Designing a minibinder against a bacterial PaaI family thioesterase

The surface our binder covers is a patchwork: the target's N-terminal helix, the end of another helix, exposed strands and the loops beside them. The target is a bacterial PaaI family thioesterase, with this sequence: MNRYHDYLKKIQSGEKALNPYLNYFGITLKDLGQGYACFQMPVRPEYLQGAGIMQGGLIVALADEAIAHAMMTQLNPEEDLTTIELKSNFLSSVAEGKLIAEAHVFKKGRSLMIGDCVVKNETGKSVCRVSATFLLLKRKTDHGVHVKNNNL

We start from this 64-residue minibinder: GETVDVTLNVPDKDGDLVRTPARARVLDLDEETRLANVHARVRLRDERGRTYPVEPWAYVFLEN

Here is the predicted structure of the unmutated complex.
């Protein structure tokens, strides 16, 4: 079993407080599967930038989480991952409701994983498309620094 | 543990995910959600027609 086994079981069961970042933004898991994850986030007034539309960085953060979780379902034992690169295309603005992020693993090589995510609003309109490259790491003794994605 | 027949997304030598029928060992099953951690041993075929072993680990939903 990989290092995220207990985490994936707990988040799939709806357990809160696993990741304070997700709880703070209301980011919740809606579905998980083989190389696949679906996450949701509400659009709250405090997430809007000065022109009254949702800040793009928060949309990307949702997509990054969805892609990372999709990748966790395909990790071998002792493998870990960290984000190297995210590329986003913002396709439509959003100012209310919720966002739904559907992510898939595109490729798993020896050193890299590639994944994609489409973020949609409640009517199914594409708001943002993200592609990401993650580095595959081997688990090892930590010198006080973990990978950027802080887990429980 | 128990074994099941599933189709797995197996990374090949180039990292492409190949849908592969497998008899997978169930390492853990959440009975409420039917999400399972599974492990299998399969053989993939390279561009030259030679087979090679792969041991994928995955999370899948087990249907009745």
């Amino acid at each position: 079993m990989n290092r995220y086994h207990d985490y994936l079981k707990k988040i799939q069961s709806g357990e809160k407080a696993l990741n304070p970042y997700l709880n703070y933004f209301g980011i919740t898991l809606k579905d998980l599967g083989q190389g696949y994850a679906c996450f949701q986030m509400p659009v709250r007034p405090e997430y809007l930038q000065g022109a009254g539309i949702m800040q793009g960085g928060l949309i990307v953060a949702l997509a990054d989480e969805a892609i990372a979780h999709a990748m966790m379902t395909q990790l071998n034992p002792e493998e870990d991952l960290t984000t190297i690169e995210l590329k986003s295309n913002f396709l439509s603005s959003v100012a209310e409701g919720k966002l739904i992020a559907e992510a898939h693993v595109f490729k798993k090589g020896r050193s890299l994983m590639i994944g994609d995510c489409v973020v949609k609003n409640e009517t199914g309109k594409s708001v943002c498309r993200v592609s990401a490259t993650f580095l595959l790491l081997k688990r090892k003794t930590d010198h006080g620094v973990h990978v950027k994605n802080n887990n429980l | 543990g128990e074994t099941v027949d599933v189709t797995l997304n197996v990374p090949d030598k180039d990292g492409d995910l190949v849908r592969t029928p497998a008899r997978a060992r169930v390492l853990d099953l959440d009975e409420e959600t039917r999400l399972a951690n599974v492990h299998a041993r399969v053989r993939l075929r390279d561009e030259r027609g030679r087979t090679y072993p792969v041991e994928p680990w995955a999370y899948v939903f087990l249907e009745n």

The structures and binding effects here are all computed, and only experiments could confirm them. Mutations are always in the binder, and each candidate is built on, and compared with, the best design so far.

We begin with P21R/W57Y. P21 has no lasting contact, while W57 lies against the target's M1, N76 and P77. Predicted affinity rises, and both mutations stay. The tyrosine keeps N76 and P77 but leaves M1, and the binder's F61 now meets target Q12. Since R21 stays off the target, the smaller ring is the likelier cause, though it is not tested alone.

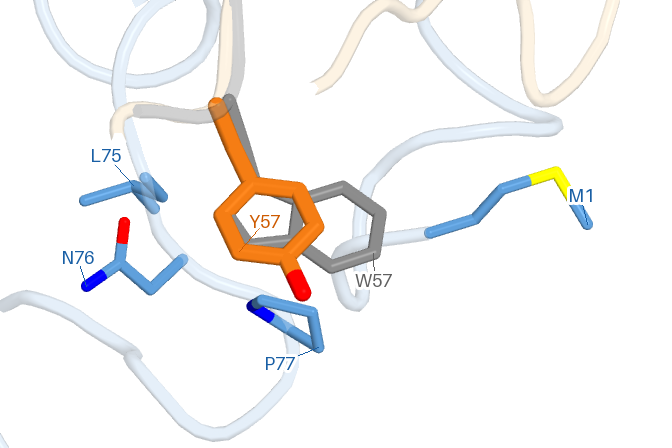
W57Y beside target M1, L75, N76 and P77, with the old side chain gray, the new one orange and target residues blue. Here and below, any dashes link polar atoms that lie close in one sampled model; some don't hold up in repeat predictions, and the text doesn't count them.

Next comes L8V/L35K. The binder's L8 grazes target Q34, and L35 rests on target Q12. The pair is predicted to be damaging. The lysine gains a salt bridge to target D31 and a hydrogen bond to the L32 backbone, but binder Y59 loses its bond to target H5, and binder F61 leaves Q12 and L32. Perhaps the exposed polar links cannot repay those losses.

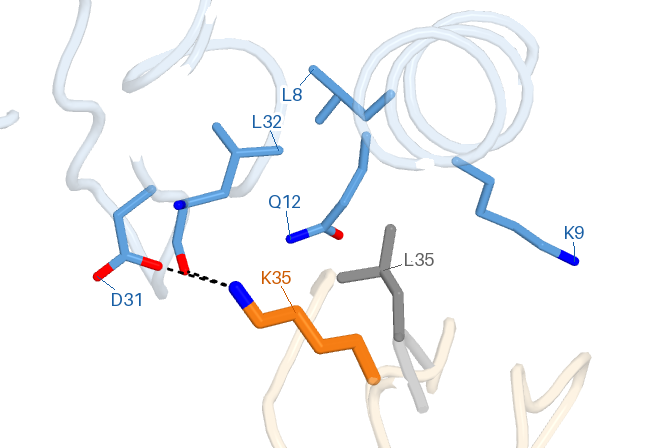
L35K with target L8, K9, Q12, D31 and L32.

Now take N9R/Y59F. N9 hydrogen-bonds to target Q34 and Q74; Y59 nestles among target H5, L8 and T73, hydrogen-bonding to H5. Predicted affinity falls. Lacking a hydroxyl, phenylalanine loses the H5 bond, and backbone bonds to Q74 and T73 also go. Either mutation could be responsible.

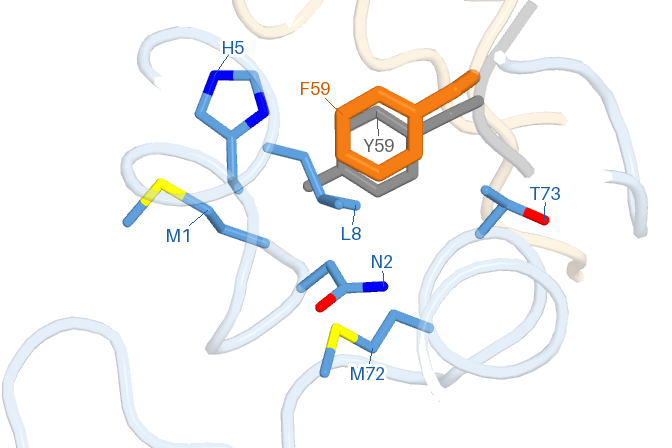
Y59F among target M1, N2, H5, L8, M72 and T73.

In T7L/T33Y, we replace a threonine whose backbone bonds to target Q34 and another that touches target Q12. This is predicted to be severely damaging, and no reliable binding arrangement emerges. Both replacements are bulkier, so crowding is possible, but we have no contacts to check.

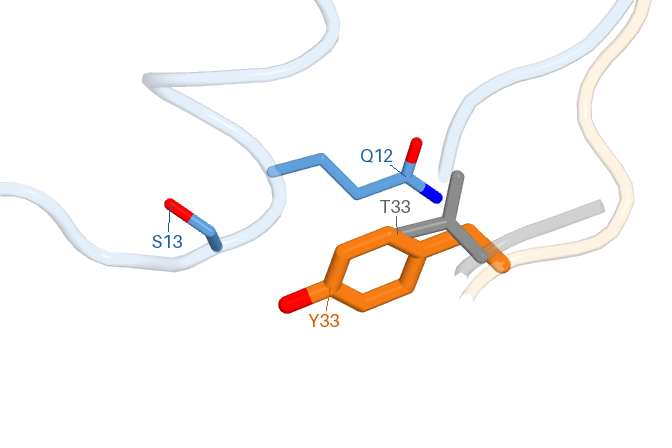
T33Y near target Q12 and S13.

L8R/D14K/L35M changes two residues that only brush the target, at Q34 and K107 respectively, plus the leucine against target Q12. Predicted affinity falls sharply, and the binder's placement becomes uncertain. A lysine near K107 might be repelled, or arginine might unsettle the binder's first strand.

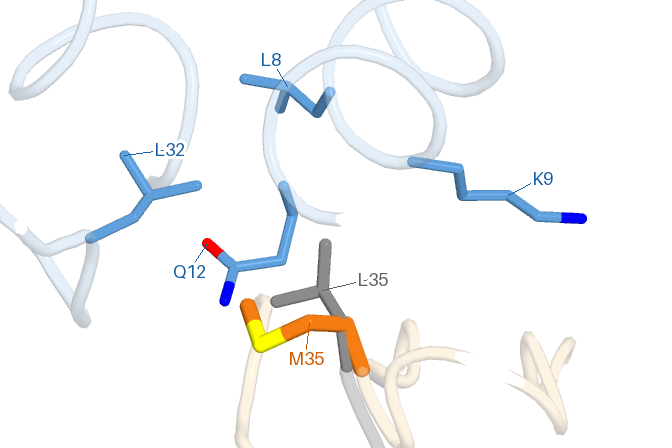
L35M laid onto the earlier design's pose, with target L8, K9, Q12 and L32.

Consider L27V/N37Y/R43T. Of these, only N37 is in steady contact here, with target M1. The combination is predicted to be advantageous, and we carry it forward. V27 now touches M1, while Y37 spans M1 and P77 and hydrogen-bonds to the target's L75 backbone. T43 stays clear. The tyrosine's reach across two target loops offers a plausible explanation, although the credit is shared.

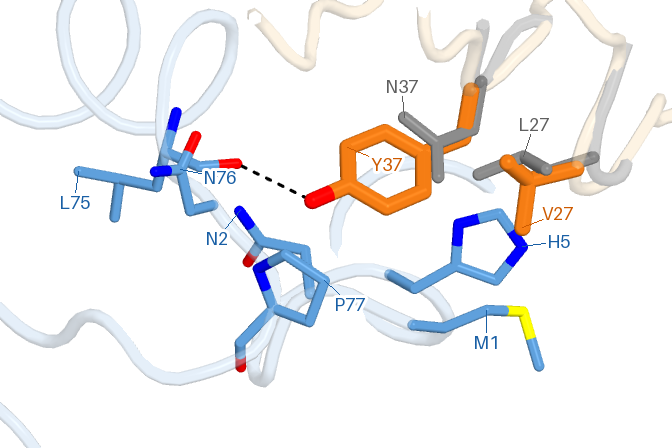
N37Y and L27V with target M1, N2, H5, L75, N76 and P77.

N9Y/Y59F revisits the binder's links to target Q34 and Q74, and to H5. Predicted affinity goes down. This time the backbone bonds to Q74 and T73 survive, but the H5 hydrogen bond again disappears, as does one bond to the Q34 backbone. That recurring loss at H5 suggests the hydroxyl matters.

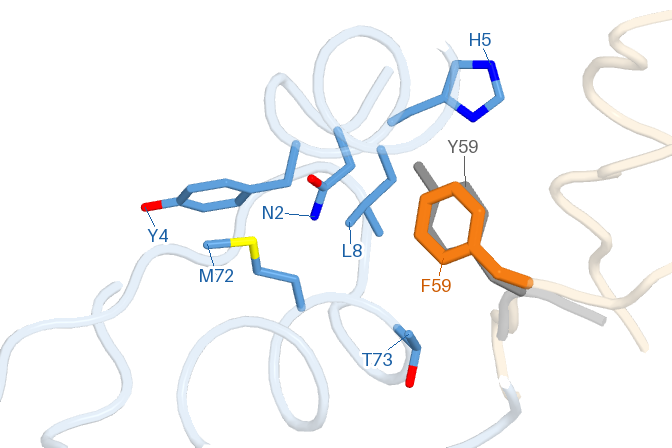
Y59F among target N2, Y4, H5, L8, M72 and T73.

A58Y is a single mutation, at an alanine against target Q34. It is predicted to be highly damaging, leaving no dependable model of the complex. A long, rigid aromatic side chain may simply not fit here.

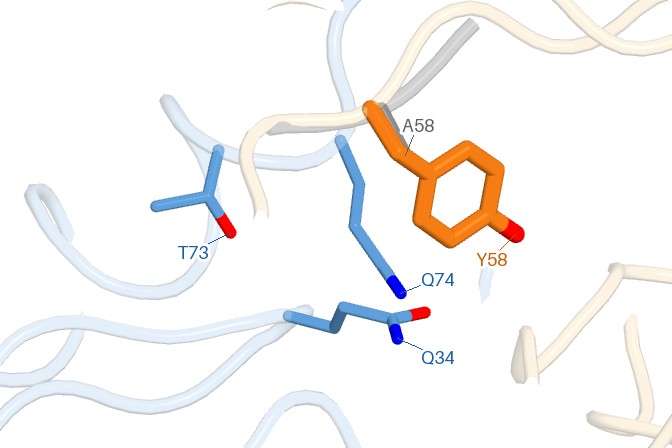
A58Y beside target Q34, T73 and Q74.

L8N alters only the leucine that skims target Q34. Predicted affinity drops steeply. The asparagine actually gains a hydrogen bond to Q34, though its neighbor N9 no longer nestles against that residue. The contacts hardly explain so large an effect; leucine may support the binder's own fold.

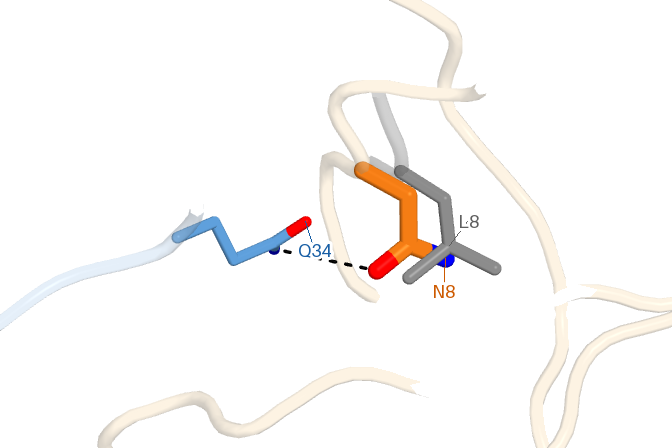
L8N next to target Q34.

With Y37K/Y57W, we exchange the tyrosine touching target M1, L75 and P77, and the one against N76 and P77. The prediction is a large fall in affinity, with no trustworthy docking. Tryptophan occupied 57 in the starting design, so suspicion leans toward the lysine, a flexible, charged substitute for a ring.

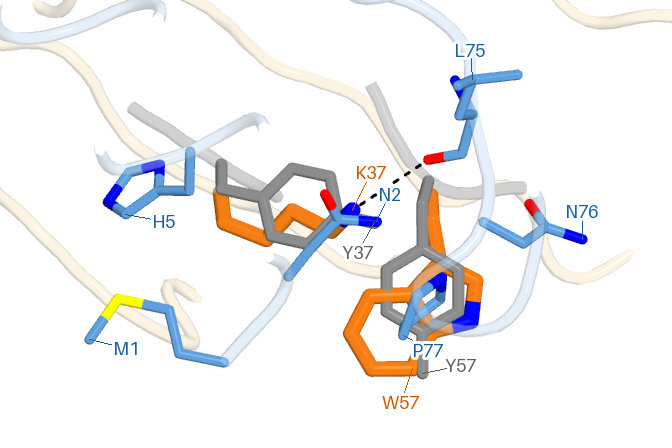
Y37K and Y57W with target M1, N2, H5, L75, N76 and P77.

Then comes G15I/D30E/Y37F. G15 pairs backbone to backbone with target K108, D30 touches target K9, and Y37 bonds to the L75 backbone. Together they are predicted to be very damaging, and the binder finds no convincing position. Phenylalanine cannot make the hydroxyl's bond, and isoleucine may distort a backbone suited to glycine.

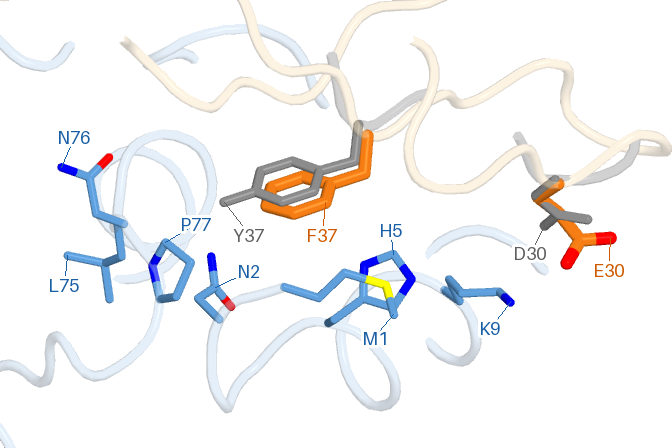
Y37F and D30E with target M1, N2, H5, K9, L75, N76 and P77.

L8E/G15A again changes the residues by target Q34 and K108. Predicted affinity falls a long way. The binder adopts a different pose, with E8 against target L137 and near the like-charged D80, and A15 off the target. Either mutation might have undermined the original arrangement.

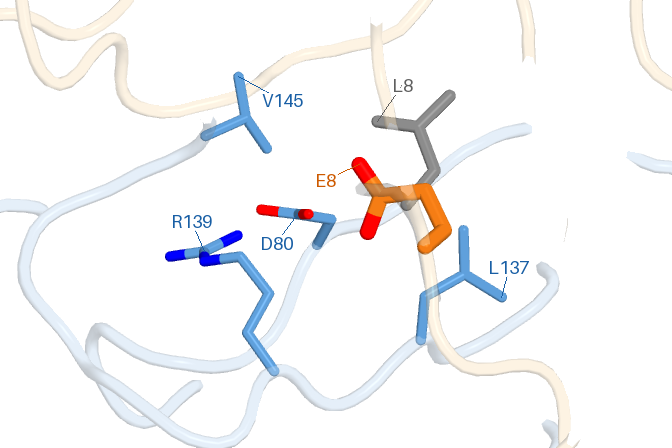
L8E with the old binder laid onto the new pose, near target D80, L137, R139 and V145.

In P11I/Y57F, the proline leans on target K108 and the tyrosine on N76 and P77. This candidate is predicted to be strongly damaging, and its binding mode is unresolved. Proline's rigidity may shape the binder near K108, but we cannot separate that from the missing hydroxyl.

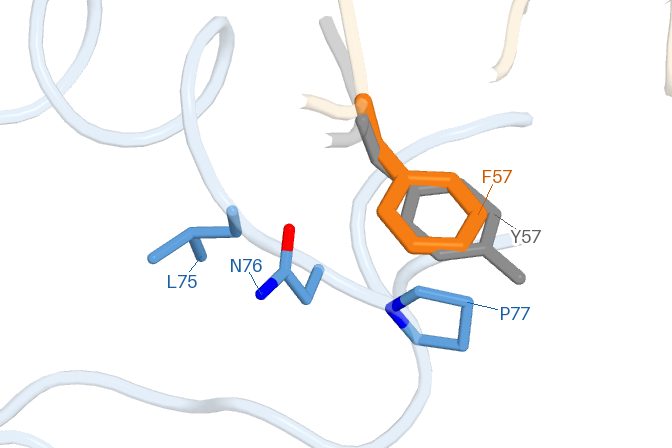
Y57F beside target L75, N76 and P77.

F61I replaces a ring lying against target Q12 and L32. Predicted affinity rises, and we keep it. Isoleucine only brushes those residues, while the binder's L35 gains contact with Q12. The smaller side chain may let its neighbor settle against the helix.

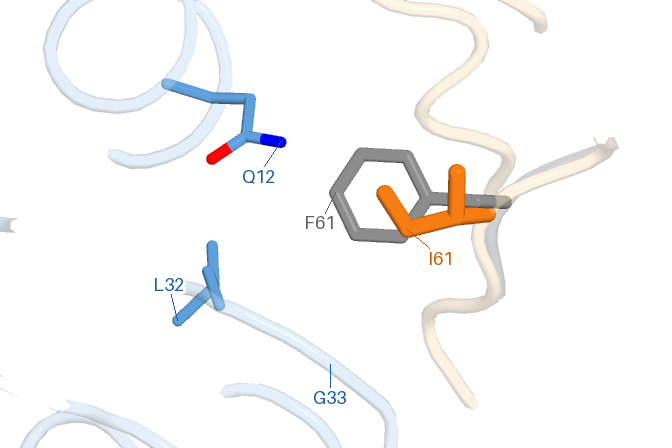
F61I with target Q12, L32 and G33.

E55D/A58I pairs a loop residue lacking steady contacts with the alanine against target Q34. This is predicted to be advantageous and becomes the best design so far. D55 remains off the target, and I58 keeps Q34. New hydrogen bonds join binder Y37 to target N2 and the Y57 backbone to target N76. Isoleucine, which favors strands, may steady this one without tyrosine's length, though D55 could contribute.

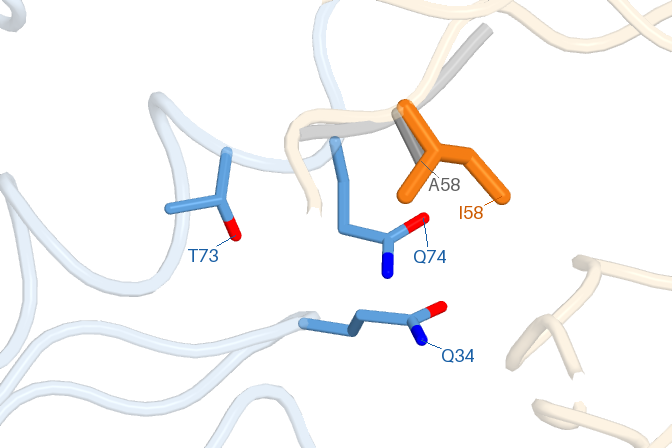
A58I beside target Q34, T73 and Q74.

Now for Y57W/I61W. Y57 holds target N76 and P77, while I61 lightly meets Q12 and L32. Predicted affinity falls. W61 lies against target Q12, L32 and G33, but the new bonds to N76 and N2 vanish. The larger rings may nudge the binder out of alignment.

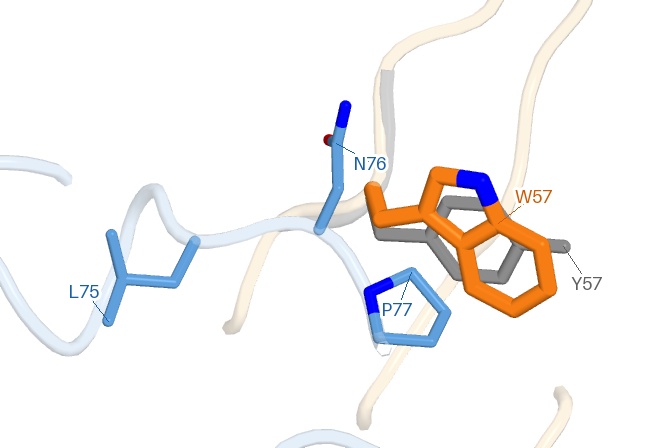
Y57W beside target L75, N76 and P77.

Y37E changes just the tyrosine that touches target M1 and bonds to N2 and the L75 backbone. It is predicted to be severely damaging. Glutamate retains M1 and bonds to the N2 backbone, but loses L75. This suggests that the site prefers a neutral ring with a hydroxyl at its tip.

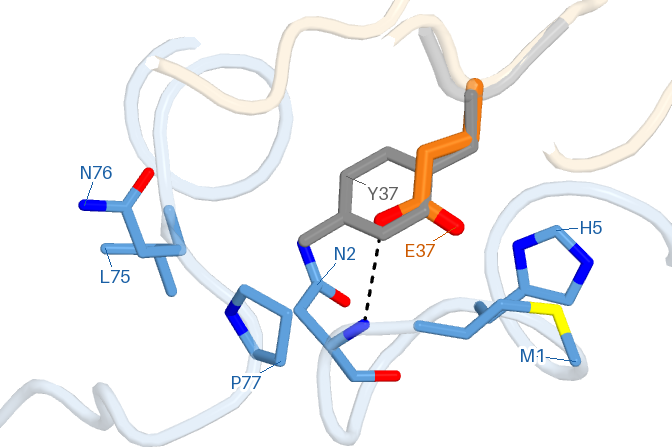
Y37E with target M1, N2, H5, L75, N76 and P77.

P56A/Y59F changes a proline grazing target N76 and the tyrosine bonded to H5. Predicted affinity falls sharply. The H5 bond goes again, along with the Y57 backbone bond to N76 and some contacts with target M1. A looser loop may compound the loss of the hydroxyl.

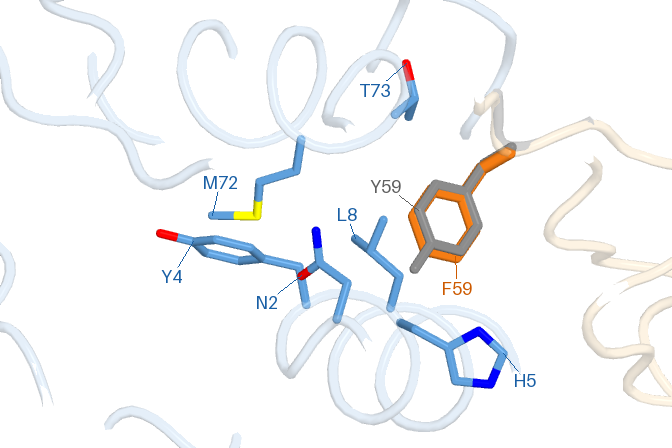
Y59F among target N2, Y4, H5, L8, M72 and T73.

The best design overall carries P21R/L27V/N37Y/R43T/E55D/W57Y/A58I/F61I. It is predicted to bind far better than the start, with a confidently modelled interface, and reads: GETVDVTLNVPDKDGDLVRTRARARVVDLDEETRLAYVHARVTLRDERGRTYPVDPYIYVILEN

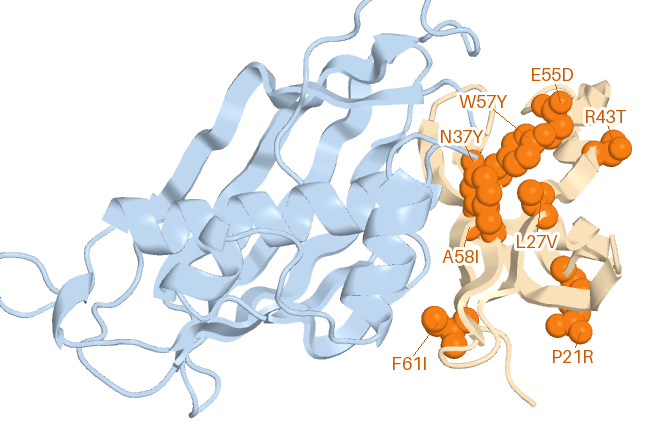
The whole final complex, target pale blue and binder pale orange, with side chains that differ from the start as orange spheres.

So what does this target want? The predictions favor tyrosines at binder positions 37, 57 and 59: one linking target M1, N2 and L75, one covering N76 and P77, and one lying among H5, L8 and T73 while bonding to H5. The evidence is cleanest at 37, since the other two never change alone.

Around them, the predictions favor moderate aliphatic side chains: binder V27 by target M1, L35 against the N-terminal helix, I58 against Q34 and I61 near Q12. The binder's T7, N9 and G15 supply backbone hydrogen bonds, and its D16 and D28 form salt bridges to target K107 and K9.

They argue against charge at binder position 37, tyrosine at 58, large rings at 61 and polar replacements for leucine 8, and more tentatively against disturbing G15, P11 or P56. An added contact is no guarantee of higher predicted affinity, and even a residue that scarcely meets the target can matter greatly.